# Designing a minibinder for DNA polymerase III subunit chi

The target is DNA polymerase III subunit chi from Alphaproteobacteria.

Target sequence: MSKKLPEIFFYKLKNTSSELFLINLIEKSINNNWNSVVLTDNIERMEEINDLLWTYNETSFLPHGSQNDKNREHHKIYLTCEEENPNKSNIIFSIDGILINNMKYWERCVYIFNEQNLKIVDQFELYKNQINLSDYSLKSFEQDINSKWINSN

Starting binder sequence: MSEIEKKAREIKKYAIKLRDAEEIDEDLVEEILELLDDVGEEVEESGPDGLSEWERAMLLFLGDKIEKIAEKNNDEELREAAALIEQILDIASR

Predicted starting complex, target first:
Amino acid sequence: MSKKLPEIFFYKLKNTSSELFLINLIEKSINNNWNSVVLTDNIERMEEINDLLWTYNETSFLPHGSQNDKNREHHKIYLTCEEENPNKSNIIFSIDGILINNMKYWERCVYIFNEQNLKIVDQFELYKNQINLSDYSLKSFEQDINSKWINSN
Amino acid sequence: MSEIEKKAREIKKYAIKLRDAEEIDEDLVEEILELLDDVGEEVEESGPDGLSEWERAMLLFLGDKIEKIAEKNNDEELREAAALIEQILDIASR
């Protein structure tokens, strides 16, 4: 049947925790029956997210593992510092501005970053201008002063 | 919610308490072992397809976390719990 274009979403946060927003998106991906990968810059960041996913809410259950865990093929949520897809994920989350090299591979790539990081903001504005819209479905969102989402083209 | 999922959620709650404590609470470890014995019996009765994909993911997660808590604290009973989770997963995987 028809093939959807790979999606690229940019979320520029203003006064929202990147980690809590990531968790919200992960929960939505689980509800969509999607496996996911979370790409972090380094092991320390990966372990911070790892710890948060199971402790942020005592009654929630987000089954996950990391590149330091066994059974990579079977985790619903996989945390890694390398661009890989051992758990057959549909979506990859890049937190704090890390570039995804092979975006055509994923059904959806999601970039989450804080507007206060001016280097990352500038990086992504240049990057968005290079994306071929015949190859990708691109959406860019930013928050206003009240943390409400605005579509910025 | 399945009975296995309910037990997995209780095990997670106890595992967080064990992780956060300065010393391992042996009563919580025993509760985890009892819950895992119950899960193992349910899976054994159901055979190789006794776990849904979701339930398998929950148990894989718990096994990994419990193993790390056991290693950090050098606790043999928690190592037994992690090993029991692996045994349950083996039964369910054919």

All structures and outcomes here are computed predictions, not experimental measurements.

## Helix 3 and its neighbours

For A8S+E53Q+M58Y+D64E, we'd expect binding far weaker than that of the starting design, the first parent. In the parent, binder Glu53 forms a salt bridge with target Lys76, Met58 rests on target Phe61, Ala8 grazes that ring, and Asp64 lies near the like-charged target Asp69. The variant cannot be placed reliably, so contacts cannot explain the loss.

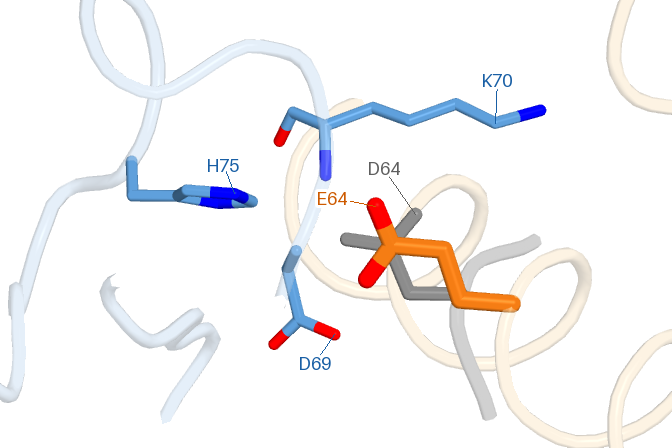
D64E laid onto the parent's pose, with the old side chain gray, the new one orange, and target Asp69, Lys70 and His75 blue. Only one of the repeated predictions is pictured each time, with dashes for its possible hydrogen bonds; the text counts only contacts that most of the models share.

The predicted verdict on F61Q+D64E is worse binding. Binder Gln61 keeps the phenylalanine's contacts with target Trp54, Phe61, Pro63 and His64, adding hydrogen bonds to His64 and the Leu62 backbone. Binder Glu64 gains hydrogen bonds to target Asn71 and His75 but remains near Asp69. The new bonds may not repay the cost of burying polar groups, though neither mutation is tested alone.

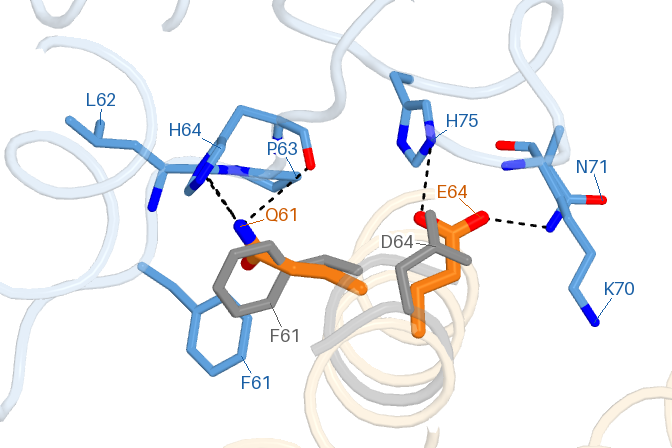
F61Q+D64E with target Phe61, Leu62, Pro63, His64, Asn71 and His75.

After L60Y+E86V, the binder is predicted to hold the target more tightly than the parent does. Binder Tyr60 lies against target Asn71 and His74, as leucine did, and adds a hydrogen bond to His74, while binder Asp64 gains bonds to target Asn71 and His75. On helix 4, Val86 gives up a salt bridge to target Lys70. An aromatic ring may seat this target loop better, but the credit belongs to the pair, and both carry forward.

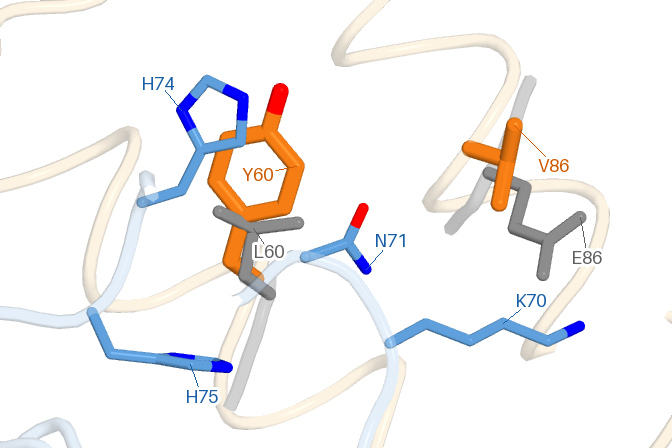
L60Y+E86V with target Lys70, Asn71, His74 and His75.

## Helix 1 beside target Trp54

With A15F, the modelled interface is far worse than the parent's. Binder Ala15 only brushes target Trp54, whereas phenylalanine presses against it. Elsewhere, binder Lys65 loses its hydrogen bond to target His64 and gains a salt bridge to Asp69, and binder Asp64 and Glu67 settle against target Lys70. The bulky ring may disturb the neighbouring fit despite the added contact.

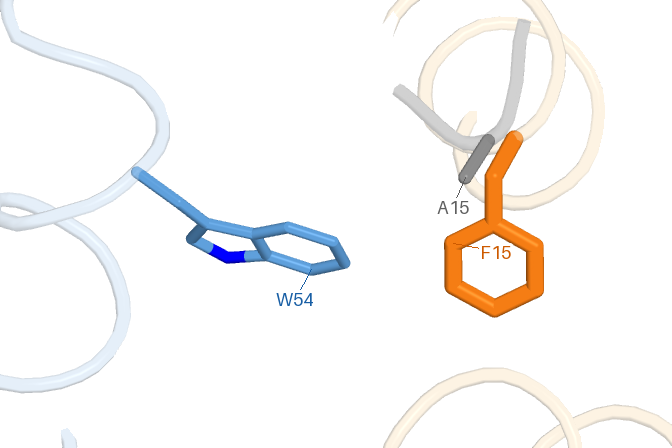
A15F beside target Trp54.

## The patch around target Lys76

E53D improves predicted binding over the parent. Binder Glu53 on helix 3 hardly reaches target Lys76 in this parent, while Asp53 forms a salt bridge with it. The shorter, less flexible side chain probably positions the same charge better. This design becomes the parent.

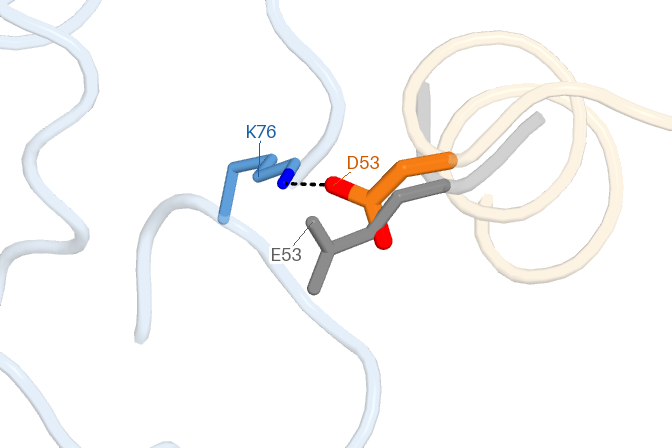
E53D beside target Lys76.

The W54M variant is expected to associate far less readily than the parent. Binder Trp54 covers target Ile30, Pro63 and Lys76, and methionine keeps only the latter two. The salt bridges from binder Asp53 to target Lys76 and binder Arg19 to target Asp51 also disappear, as does binder Ile16's contact with target Thr55. The penalty may reflect these wider changes more than the missing ring itself.

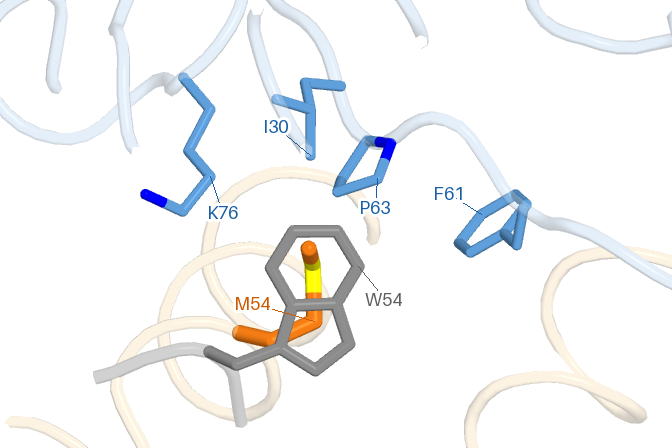
W54M with target Ile30, Phe61, Pro63 and Lys76.

## The centre and its flanks, around target Pro63

For A8P+A57I+Y60L+F61Y, we'd expect far weaker binding than the parent's. In the parent, binder Ala57 fits against target Pro63 and Lys76, Tyr60 meets target Asn71 and His74, and Phe61 occupies the centre. Proline could disrupt helix 1, and larger residues at 57 and 61 could crowd the interface, but no dependable pose emerges to check either idea.

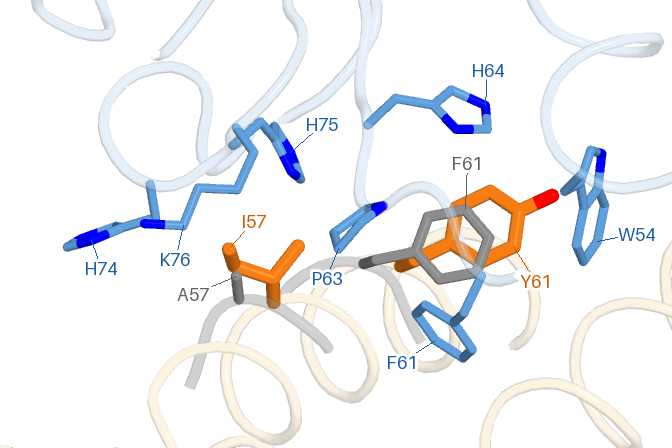
A57I+F61Y laid onto the parent's pose, with target Trp54, Phe61, Pro63, His64 and Lys76.

The computed verdict on I16V+Y60E+F61Y+D64E is much worse binding. The mutations shorten binder Ile16, which touches target Trp54 and Thr55, remove the ring at 60, add a hydroxyl at 61, and lengthen the acid bonded to target Asn71 and His75. Again the pose is too uncertain to reveal a cause.

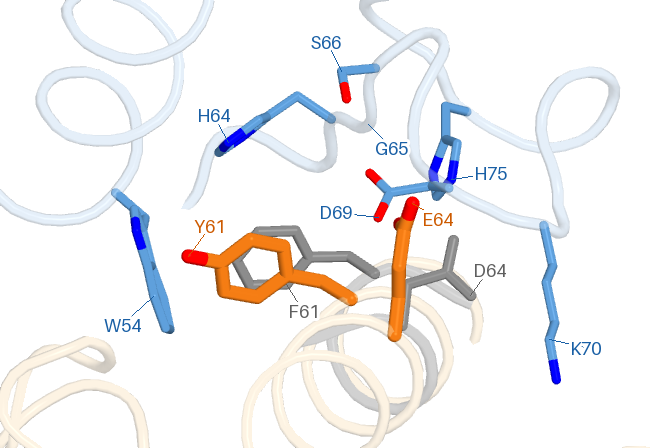
F61Y+D64E laid onto the parent's pose, with target Trp54, His64, Asp69, Lys70 and His75.

After F61S+V86E, the binder is predicted to hold on far more loosely than the parent. Binder Ser61 still touches target Trp54 and Pro63 and bonds to the His64 backbone, but loses target Phe61. Binder Glu86 restores the salt bridge to target Lys70. The pose shifts, however: binder Arg9 lets go of target Thr59 and Phe61, and binder Lys12 loses the target Ser60 backbone. In this setting, the displacement of helix 1 may outweigh the new polar contacts.

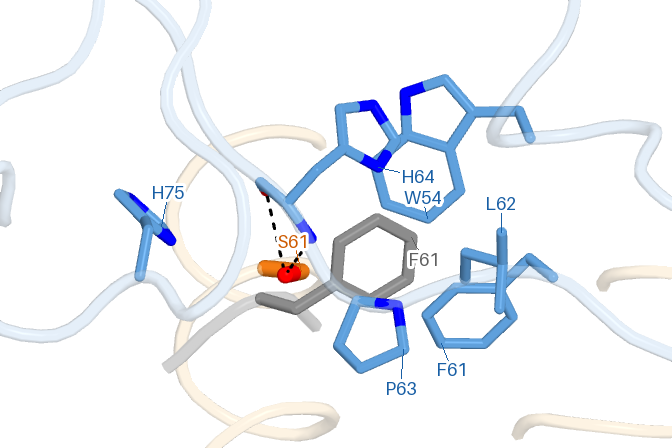
F61S with target Trp54, Phe61, Pro63 and His64.

The modelled interface of W54Q+Y60T is far worse than the parent's. Binder Gln54 loses target Ile30 and only skims Pro63 and Lys76, while binder Thr60 keeps target Asn71 but loses His74. Binder Asp53 and Lys65 also lose their links to target Lys76 and His64, respectively. Removing both rings together may leave helix 3 too little support, though their shares cannot be separated here.

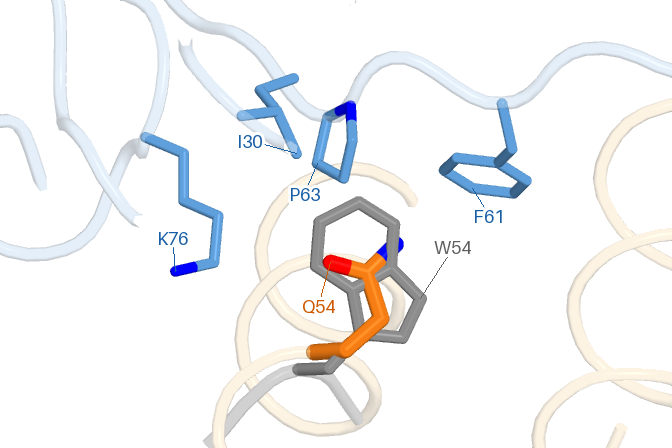
W54Q with target Ile30, Phe61, Pro63 and Lys76.

D49G+F61S+K65F+K68H improves predicted binding over the parent. Binder Ser61 touches target Phe61 and Pro63 and bonds to the His64 backbone. Binder Phe65 gives up lysine's hydrogen bonds to target Asn50 and His64 but sets a ring against target Trp54, which binder Lys12 and Leu62 now also contact. Binder His68 rests on target Asn68 and replaces a salt bridge to Asp69 with a hydrogen bond. Binder loop position 49 makes no lasting contact before or after.

Since F61S also appears in a much poorer design, its value seems to depend on its surroundings, and a ring at 65 may compensate for the one removed at 61. All four mutations carry forward.

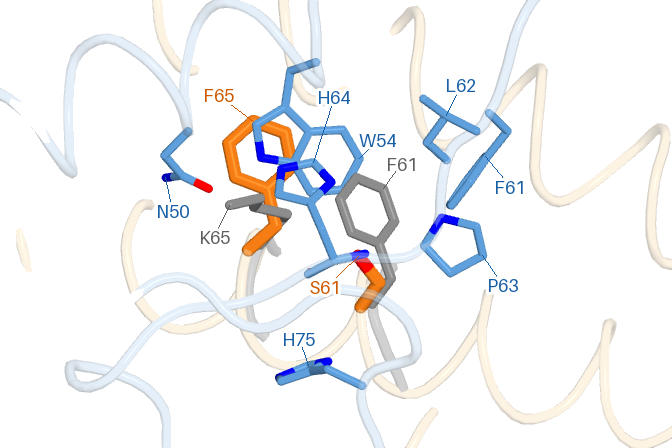
F61S+K65F with target Asn50, Trp54, Phe61, Pro63 and His64.

## The target segment from Asp69 to His75

The Y60R+D64P variant is expected to associate less readily than the new parent. Binder Arg60 keeps target His74 but loses Asn71. Binder Pro64 touches only target Asp69, giving up aspartate's hydrogen bonds to Asn71 and His75, and may also strain helix 3. Removing the like charge beside target Asp69 is apparently not enough to offset these changes.

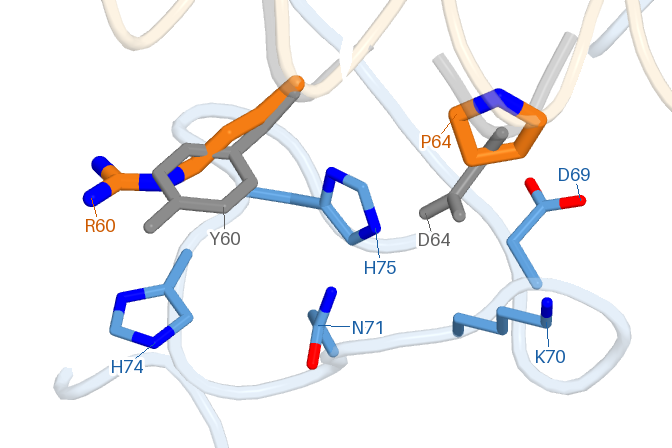
Y60R+D64P with target Asp69, Lys70, Asn71, His74 and His75.

## Contacts across helices 1 and 3

For K12F+W54F+D64S+E67D, we'd expect far weaker binding than the parent's. Binder Phe12 still lies against target Trp54 and Phe61, but cannot donate lysine's hydrogen bonds to the backbone of target Trp54, Asn57 and Ser60. Binder Phe54 loses target Lys76, Ser64 loses target Asn71 and His75, and the shorter Asp67 no longer pairs with target Lys70. The combined loss of polar anchors is a plausible cause.

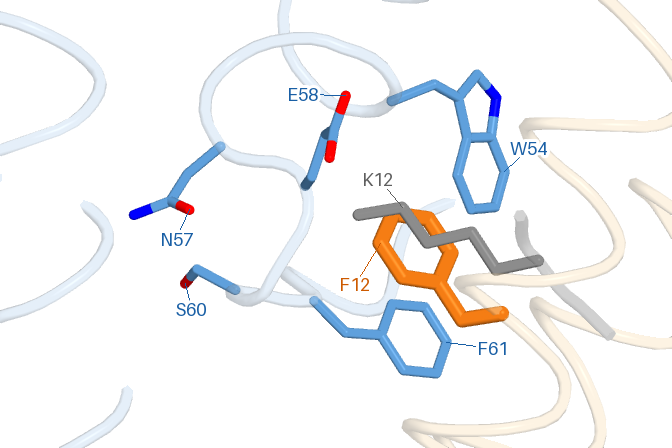
K12F with target Trp54, Asn57, Glu58, Ser60 and Phe61.

The predicted verdict on R19L+Y60F is roughly steady binding. Binder Leu19 loses arginine's salt bridge to target Asp51, Phe60 keeps tyrosine's contacts with target Asn71 and His74, and binder Ser61 gains contact with target Trp54. This suggests that neither that salt bridge nor the tyrosine hydroxyl is essential. The parent is retained.

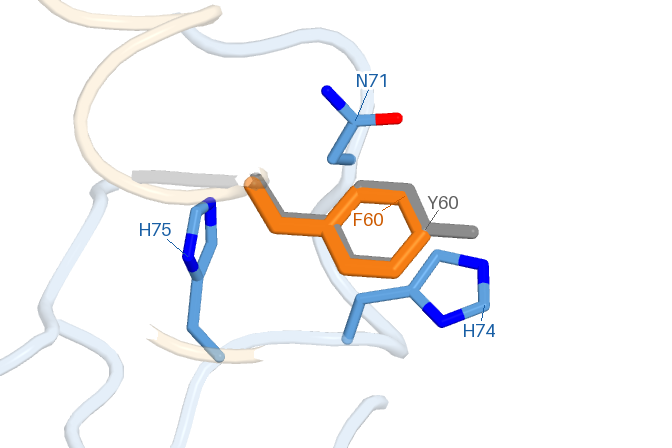
Y60F with target Asn71, His74 and His75.

After W54Q+H68L, the binder is predicted to hold on about as tightly as the parent, which stays in place. Binder Gln54 barely meets the patch that tryptophan covered, Asp53 loses its salt bridge to target Lys76, and Leu68 only grazes target Asn68 and Asp69. The contacts do not explain why this costs so little. Perhaps the remodelled centre makes binder Trp54 less important than in the earlier parent.

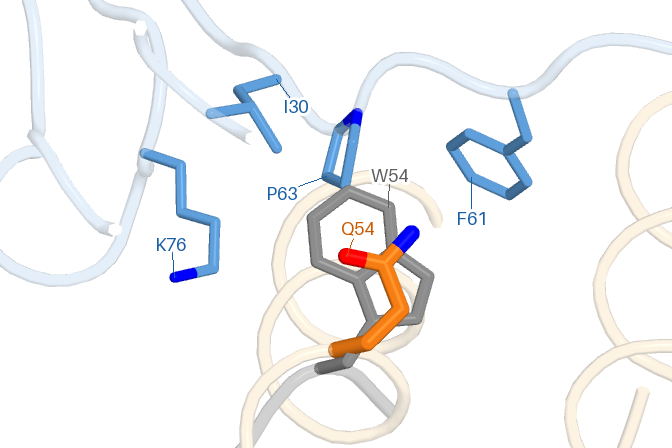
W54Q with target Ile30, Phe61, Pro63 and Lys76.

## The whole interface

The best design is D49G+E53D+L60Y+F61S+K65F+K68H+E86V. It is predicted to bind far better than the starting design, with a confidently modelled interface.

Final binder sequence: MSEIEKKAREIKKYAIKLRDAEEIDEDLVEEILELLDDVGEEVEESGPGGLSDWERAMLYSLGDFIEHIAEKNNDEELREAAALIVQILDIASR

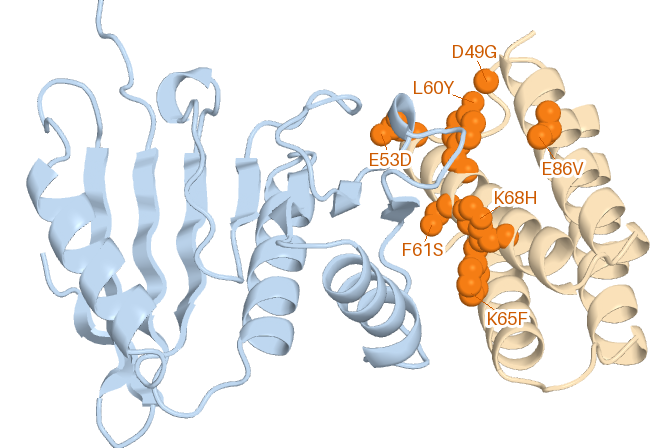
The final complex, with the target pale blue, the binder pale orange, and side chains that differ from the start as orange spheres.

The predictions favor a binder that covers target Trp54, Phe61 and Pro63 with mostly nonpolar side chains and hydrogen-bonds to the surrounding loops. On binder helix 1, Arg9 and Lys12 supply donors to the target backbone, and Ile16 adds packing. On helix 3, Ala57, Met58, Leu62 and Phe65 cover the centre. Serine at binder position 61 is favored only alongside Gly49, Phe65 and His68.

On the flanks, the predictions favor an aromatic residue at binder position 60, either tyrosine or phenylalanine, and a short acid at 53 facing target Lys76. The best design also keeps Asp64 bonded to target Asn71 and His75, and Glu67 paired with target Lys70. Tryptophan is the safer choice at binder position 54, although the final design tolerates W54Q+H68L, as it does R19L+Y60F.

The predictions disfavor phenylalanine at binder position 15. They also disfavor designs that put proline in a helix, place tyrosine or glutamine at 61, or replace Lys12 or Asp64, though those warnings all come from combined mutations.